# Tuning a minibinder against a PhoP family regulator

The target, a PhoP family transcriptional regulator from Nocardioides: MLEVQEIRLDPEERRTWRGGEEIVLSRKEFDLVYALMTRAGDIVSREDLMREVWHTTFWTSSKTIDVHLGWVRRKLGDDSRQPHLITTIRGRGLRFETEDLRNGS

The starting minibinder, 80 residues long: SLLKRLEARFDALREEHDEADDEAVAYHKKVKALEKAQGGLSGKQEKEVKRTLKKYAKYHQSLLDQMEAVMAAIEAVEAQ

In silico complex, binder last:
């Protein structure tokens, strides 16, 4: 069981919760969130995510990550304009934040 | 409602993209197994593999473009 902020993942059952509410993630969506949450606080490169989740750098591009991330953020209640869960670090990759930094205070 | 229809369309495209990716992964695994069994690929086989992977790439890109368009439409509706 992984837990970071209000998000919990059960990798054995492949189940996800936001607070007390279960969220249904597709297989790829779960794998994306899992790859990030196991490295919460660290930047995970787009290349690593492509290899780990989509198993390729050949027949699809890292745009795949961006499209899926938008949908994942929507499911997790993460605001793409000012996210508190998954931050895009331009030129480097994605990071699952260990704490909610919205409004700083 | 329009939003519900757009969300369903996005999810259908996402599922189609996931299935297309699984098919490409399975194909690539078969190619690697064949290459190992033969000690390489013939020039004809290499051309066919390259052509097939390009077809997968074009199809994946088409699905991604459609998903982006649907996501943009969802965002426009929500900004109303």
């Amino acid at each position: 069981m992984l837990e970071v902020q209000e998000i919990r993942l059960d990798p054995e059952e492949r189940r996800t919760w936001r607070g007390g509410e279960e969220i249904v993630l597709s297989r790829k969506e779960f794998d994306l969130v899992y790859a990030l949450m196991t490295r919460a606080g660290d930047i995970v490169s787009r290349e690593d995510l492509m290899r780990e989740v989509w198993h390729t750098t050949f027949w699809t591009s890292s745009k795949t990550i961006d499209v899926h991330l938008g949908w994942v953020r929507r499911k997790l209640g993460d605001d793409s304009r000012q996210p508190h869960l998954i931050t895009t670090i331009r030129g480097r990759g994605l990071r699952f934040e260990t704490e909610d930094l919205r409004n700083g205070s | 409602s329009l939003l519900k229809r757009l969300e369903a369309r996005f999810d259908a495209l996402r599922e189609e993209h996931d299935e297309a990716d699984d098919e490409a992964v399975a194909y690539h695994k078969k190619v690697k197994a064949l290459e190992k069994a033969q000690g390489g690929l013939s020039g004809k086989q290499e051309k066919e593999v390259k052509r097939t992977l390009k077809k997968y790439a074009k199809y994946h890109q088409s699905l991604l473009d459609q998903m982006e368009a649907v996501m943009a439409a969802i965002e426009a509706v929500e900004a109303q």

Two binder helices lay across a site that included the target's helical stretch from K63 to K75, its loop bearing F58 and W59, and a charged patch around K28 and E29. All structures and binding effects described here were computed, and none was measured in a laboratory. Each mutant was built on the current lead, meaning the best design so far, and compared with it.

## The charged patch and the target helix

R14K changed a helix 1 arginine that touched target S26 and formed a salt bridge with E29. Under R14K, predicted binding was worse. The lysine kept the bridge and reached target H68 and W71, though it also neared the like-charged K75. These contacts offered no clear explanation.

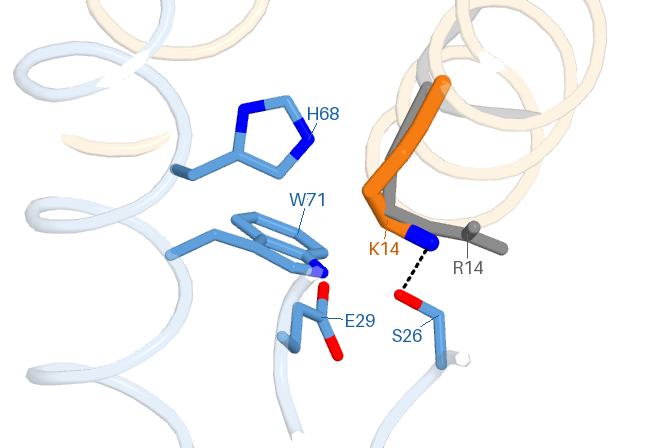
R14K beside target S26, E29, H68 and W71, with the old side chain gray, the new one orange and the target blue. Throughout, dashed lines are the polar contacts of just the one model drawn; a bond that most other predictions lack is treated as absent in the text.

E7S+L64R replaced a helix 1 glutamate that met target W71 and R74, and a helix 2 leucine resting against target K63, T64 and V67. Swapped into the current lead, the pair impaired modelled binding. Serine lost the R74 salt bridge, while arginine hydrogen-bonded to target T60 and T64 but left V67. Either loss could have mattered.

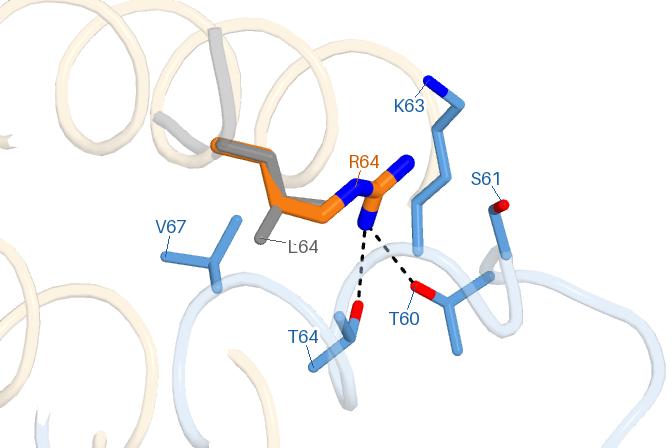
L64R with target T60, S61, K63, T64 and V67.

D22Q+M67T changed a helix 1 aspartate paired with target R27 and a helix 2 methionine lying against target V67. The model suggested that affinity ended up far lower. Glutamine found no lasting partner; threonine touched V67 and W71, and binder F10 shifted off V67. Lost charge pairing and disturbed packing were both plausible causes.

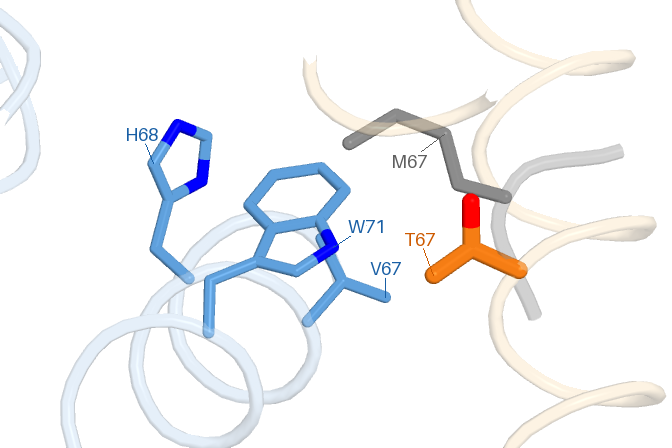
M67T with target V67, H68 and W71.

## The aromatic loop and its neighbours

L53N altered a helix 2 leucine touching target W59. Predicted affinity afterwards was essentially unchanged, so the current lead stayed. Asparagine met target F58 instead, suggesting that this position did not need a hydrophobic side chain.

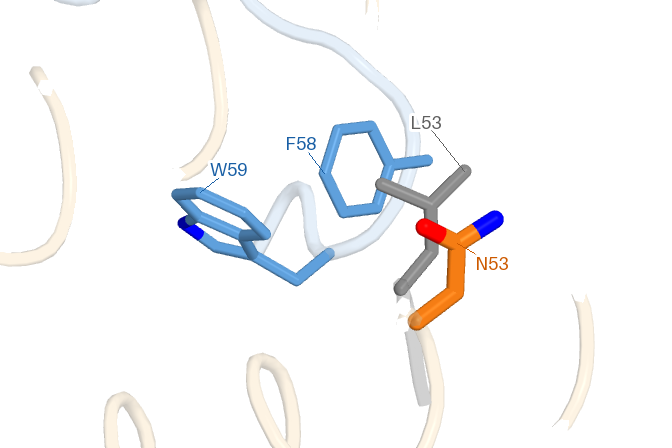
L53N near target F58 and W59.

M67I changed only the methionine against target V67. Had it been adopted, the target was expected to be held far more weakly. Isoleucine still touched V67, but binder F10 lost that contact, and binder E7 and M71 lost target W71. Like threonine, isoleucine branches close to the backbone, and may have fitted poorly where flexible methionine sat comfortably.

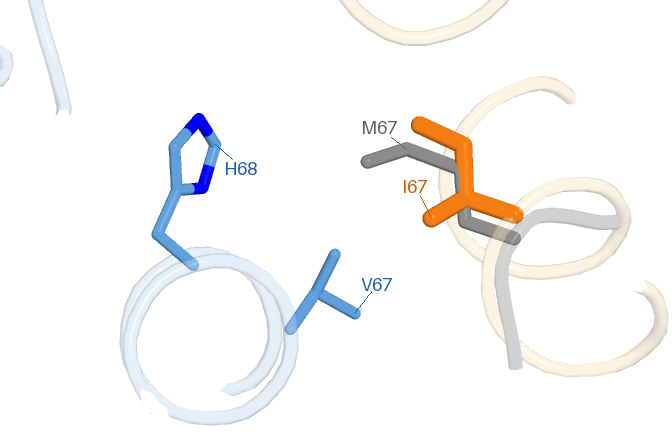
M67I beside target V67 and H68.

D21N neutralized a helix 1 aspartate that bridged to target K28 and hydrogen-bonded to W59. Under D21N, computed binding was better, and this mutant became the current lead. Asparagine lay against target W54 and hydrogen-bonded to its backbone, while binder D22 picked up K28. Unlike aspartate, an amide can donate a hydrogen bond, which probably suited this pocket.

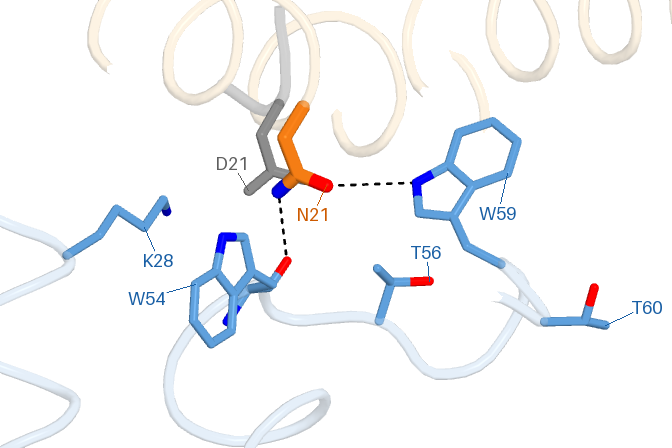
D21N among target K28, W54, T56, W59 and T60.

## Around the rim of the site

V49A shortened a helix 2 valine with no lasting target contact. In the current lead, it did not appreciably alter predicted binding and was set aside. Alanine was also out of reach, which likely explained the indifference.

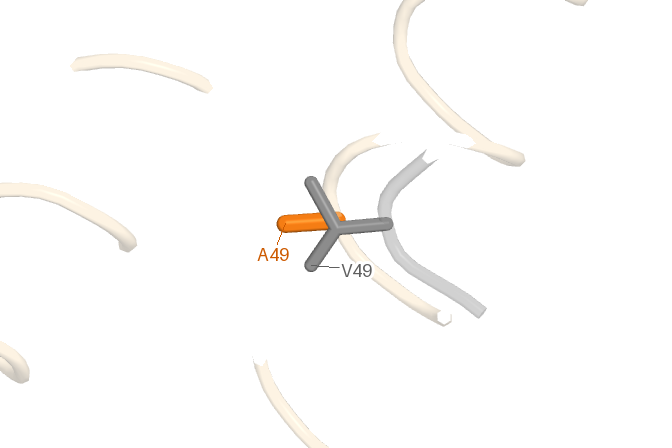
V49A, with no target residue near enough to draw.

D11E+V49A combined that change with a longer acid in helix 1, where D11 had hydrogen-bonded to target W71 near the like-charged E29. The model put affinity higher than before, and both changes entered the current lead. Glutamate kept those interactions, settled against W71 and formed a salt bridge with target K75. Since V49A alone had been neutral, the added reach probably brought the gain.

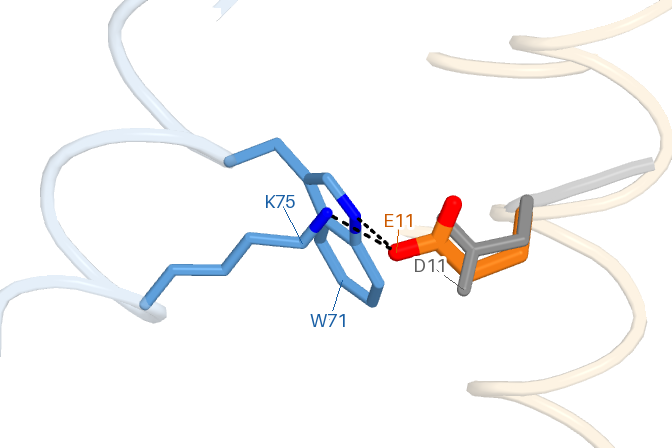
D11E with target W71 and K75.

## Packing and charge along the binder helices

L64K put a positive charge in place of the leucine against target T64 and V67. Modelled affinity was sharply reduced. Lysine touched target K63 and T64 but, like arginine earlier, abandoned V67. The position appeared to need nonpolar cover for that valine rather than another charge beside K63.

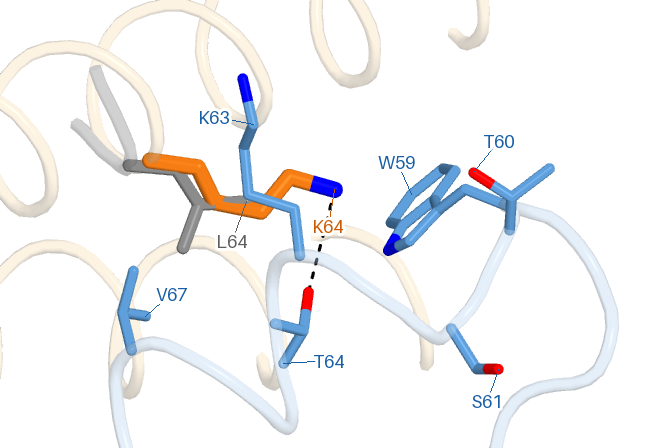
L64K with target W59, T60, S61, K63, T64 and V67.

R14A+L53F removed the arginine engaging target S26 and E29 and enlarged the leucine now touching target F58. With both adopted, the target was predicted to be held about as tightly, so neither was kept. Alanine made no lasting contact, and phenylalanine stayed on F58. The E29 bridge seemed dispensable, unless the phenylalanine had offset its loss.

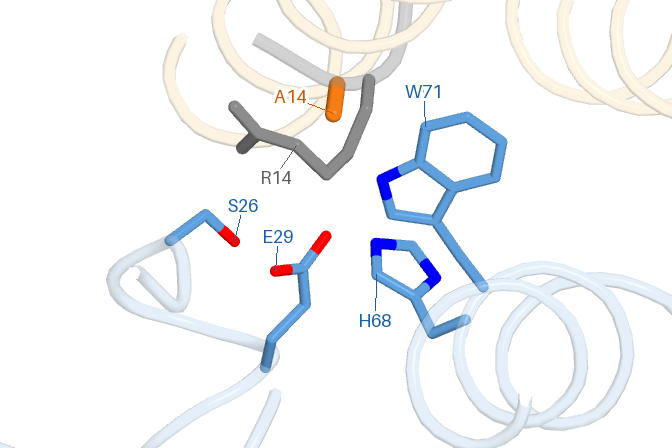
R14A near target S26, E29, H68 and W71.

F10L+D22N changed a helix 1 phenylalanine spanning target V67 and W71, and the aspartate bridging to target R27 and K28. Under this pair, predicted binding was much worse. Leucine reached only W71, and asparagine merely grazed K28. Both the smaller hydrophobic surface and the missing charge could have contributed.

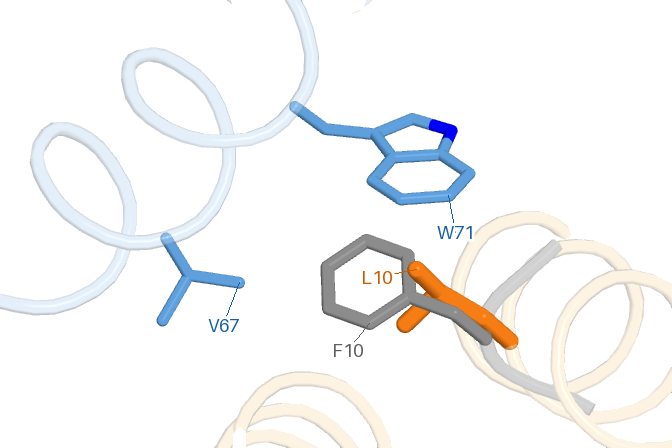
F10L beside target V67 and W71.

H60F replaced a helix 2 histidine that leaned on target W59 and hydrogen-bonded to it. Swapped in, it made no real difference to computed binding and was not retained. Phenylalanine kept the contact without the hydrogen bond, perhaps trading polar attraction evenly for nonpolar surface.

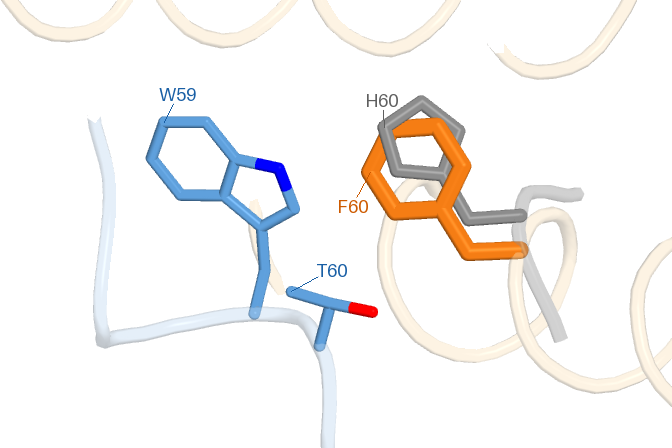
H60F with target W59 and T60.

D18L changed a helix 1 aspartate lying against target K28. The model left affinity far lower than before. Leucine touched target R27 and K28, and binder D22 lost its bridge to K28. A greasy side chain probably suited this positive patch much less than an acid did.

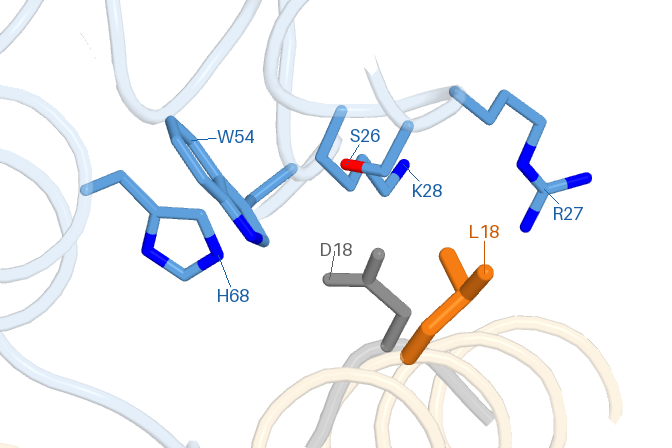
D18L among target S26, R27, K28, W54 and H68.

## The surroundings of target W59 and W71

H28E changed a helix 1 histidine that had no persistent target contact in the current lead. Predicted affinity remained about the same, and the change was dropped. Glutamate only brushed target H55, T56 and F58, apparently too lightly to matter.

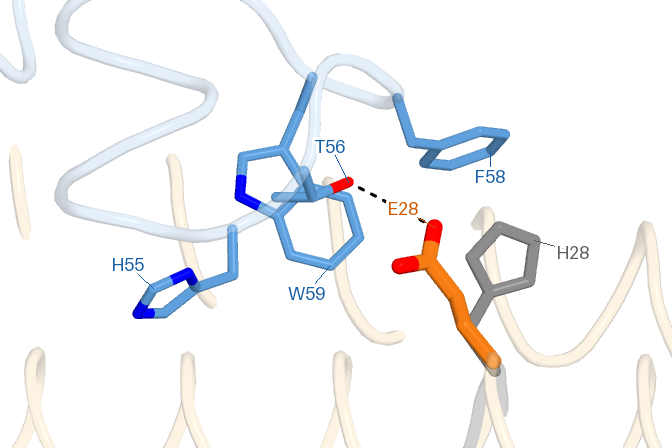
H28E near target H55, T56, F58 and W59.

E11D+Y27F shortened the glutamate engaging target W71 and K75, and removed the hydroxyl from a helix 1 tyrosine that made no target contact. Had they been adopted, the modelled grip would have been weaker. Aspartate lost W71 and K75 yet stayed near the repelling target E29, while F27 remained uninvolved. This supported the value of length at position 11, although Y27F was never tried alone.

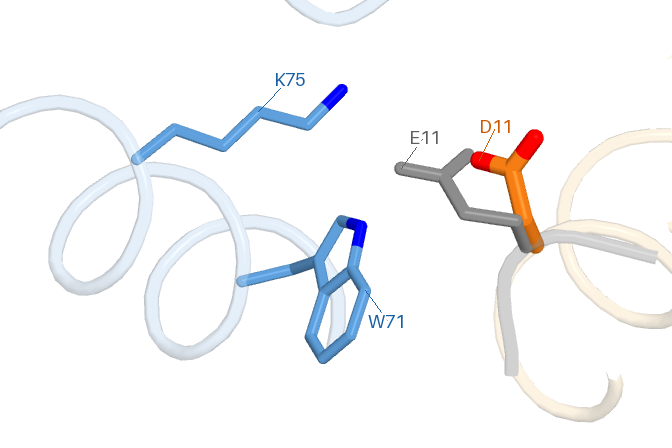
E11D with target W71 and K75.

H60L revisited the histidine that touched and hydrogen-bonded to target W59. Under H60L, predicted binding was better, making this mutant the current lead. Leucine rested against W59 without a hydrogen bond, just as phenylalanine had. The contacts did not explain the difference, though the smaller aliphatic shape may have fitted the tryptophan more snugly.

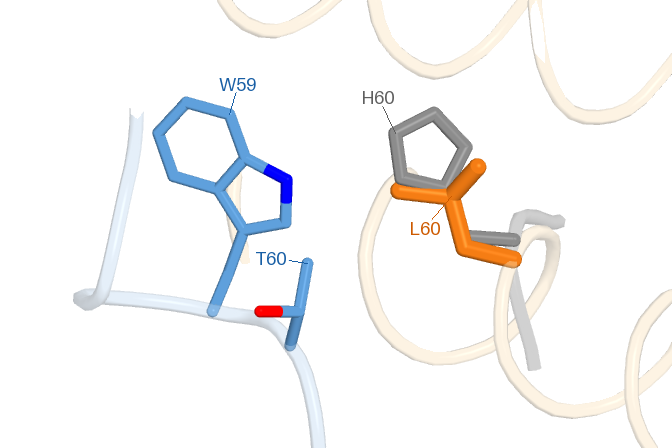
H60L beside target W59 and T60.

H28N changed the histidine that, in this lead, touched target W59. The swap left computed binding essentially unaltered and was not kept. Asparagine preserved the contact, again suggesting a tolerant position.

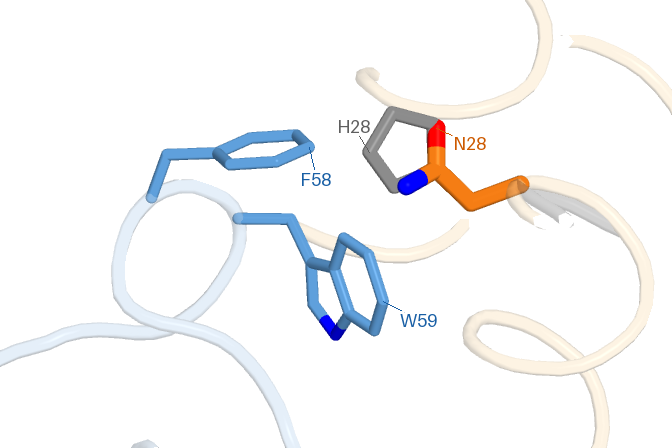
H28N near target F58 and W59.

E7R reversed the charge of the glutamate that lay against target W71 and paired with R74. The model placed affinity about where it had been, so the current lead stood. Arginine retained W71 without the salt bridge, implying that the bridge added little.

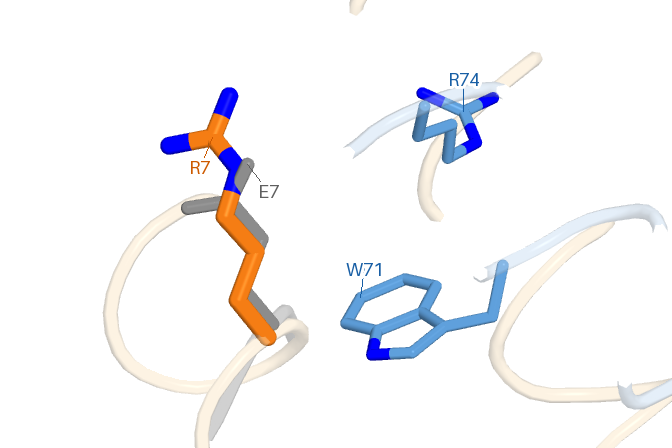
E7R with target W71 and R74.

E7P put proline in place of that same glutamate beside target W71 and R74. Predicted affinity was again about unchanged, and the change was left out. Proline also kept W71 and gave up R74. This tolerance hinted that L64R had caused the earlier decline with E7S+L64R.

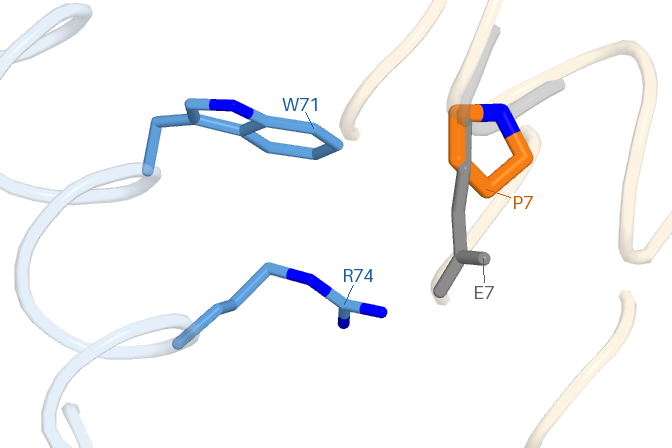
E7P with target W71 and R74.

## The interface as a whole

The best design carried D11E+D21N+V49A+H60L: SLLKRLEARFEALREEHDEANDEAVAYHKKVKALEKAQGGLSGKQEKEAKRTLKKYAKYLQSLLDQMEAVMAAIEAVEAQ

Its predicted binding was far better than that of the starting design, and its interface was modelled with confidence.

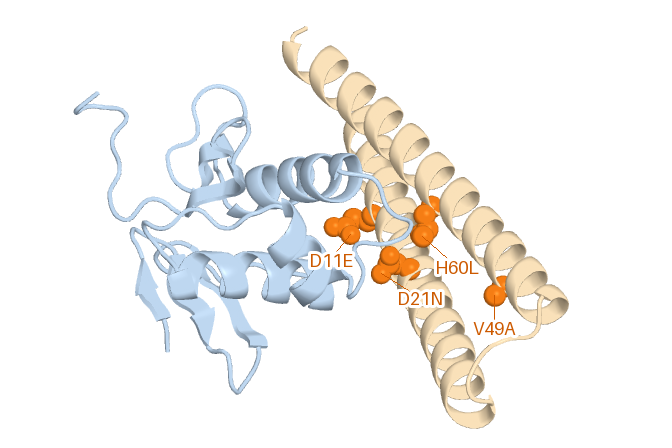
The final complex, with the target pale blue, the binder pale orange and the side chains that differ from the start as orange spheres.

The predictions favored nonpolar cover for target V67 and W71, supplied by binder F10, L64, M67 and M71. Leucine at 64 and unbranched methionine at 67 had the clearest support; F10 was changed only in a pair, and M71 was never varied. At the target's loop, they favored leucine at binder position 60 against W59 and asparagine at 21 against the W54 backbone.

Among charged residues, the predictions favored glutamate at binder position 11, long enough to reach target K75, and aspartate at 18 beside target K28. An acid at 22 also looked worth keeping, though its loss was never isolated. Binder positions 7, 28, 49 and 53 tolerated substitution, and the evidence at 14 was mixed. The changes to avoid were positive charge at 64, branching near the backbone at 67, a hydrophobic residue at 18 and lysine at 14.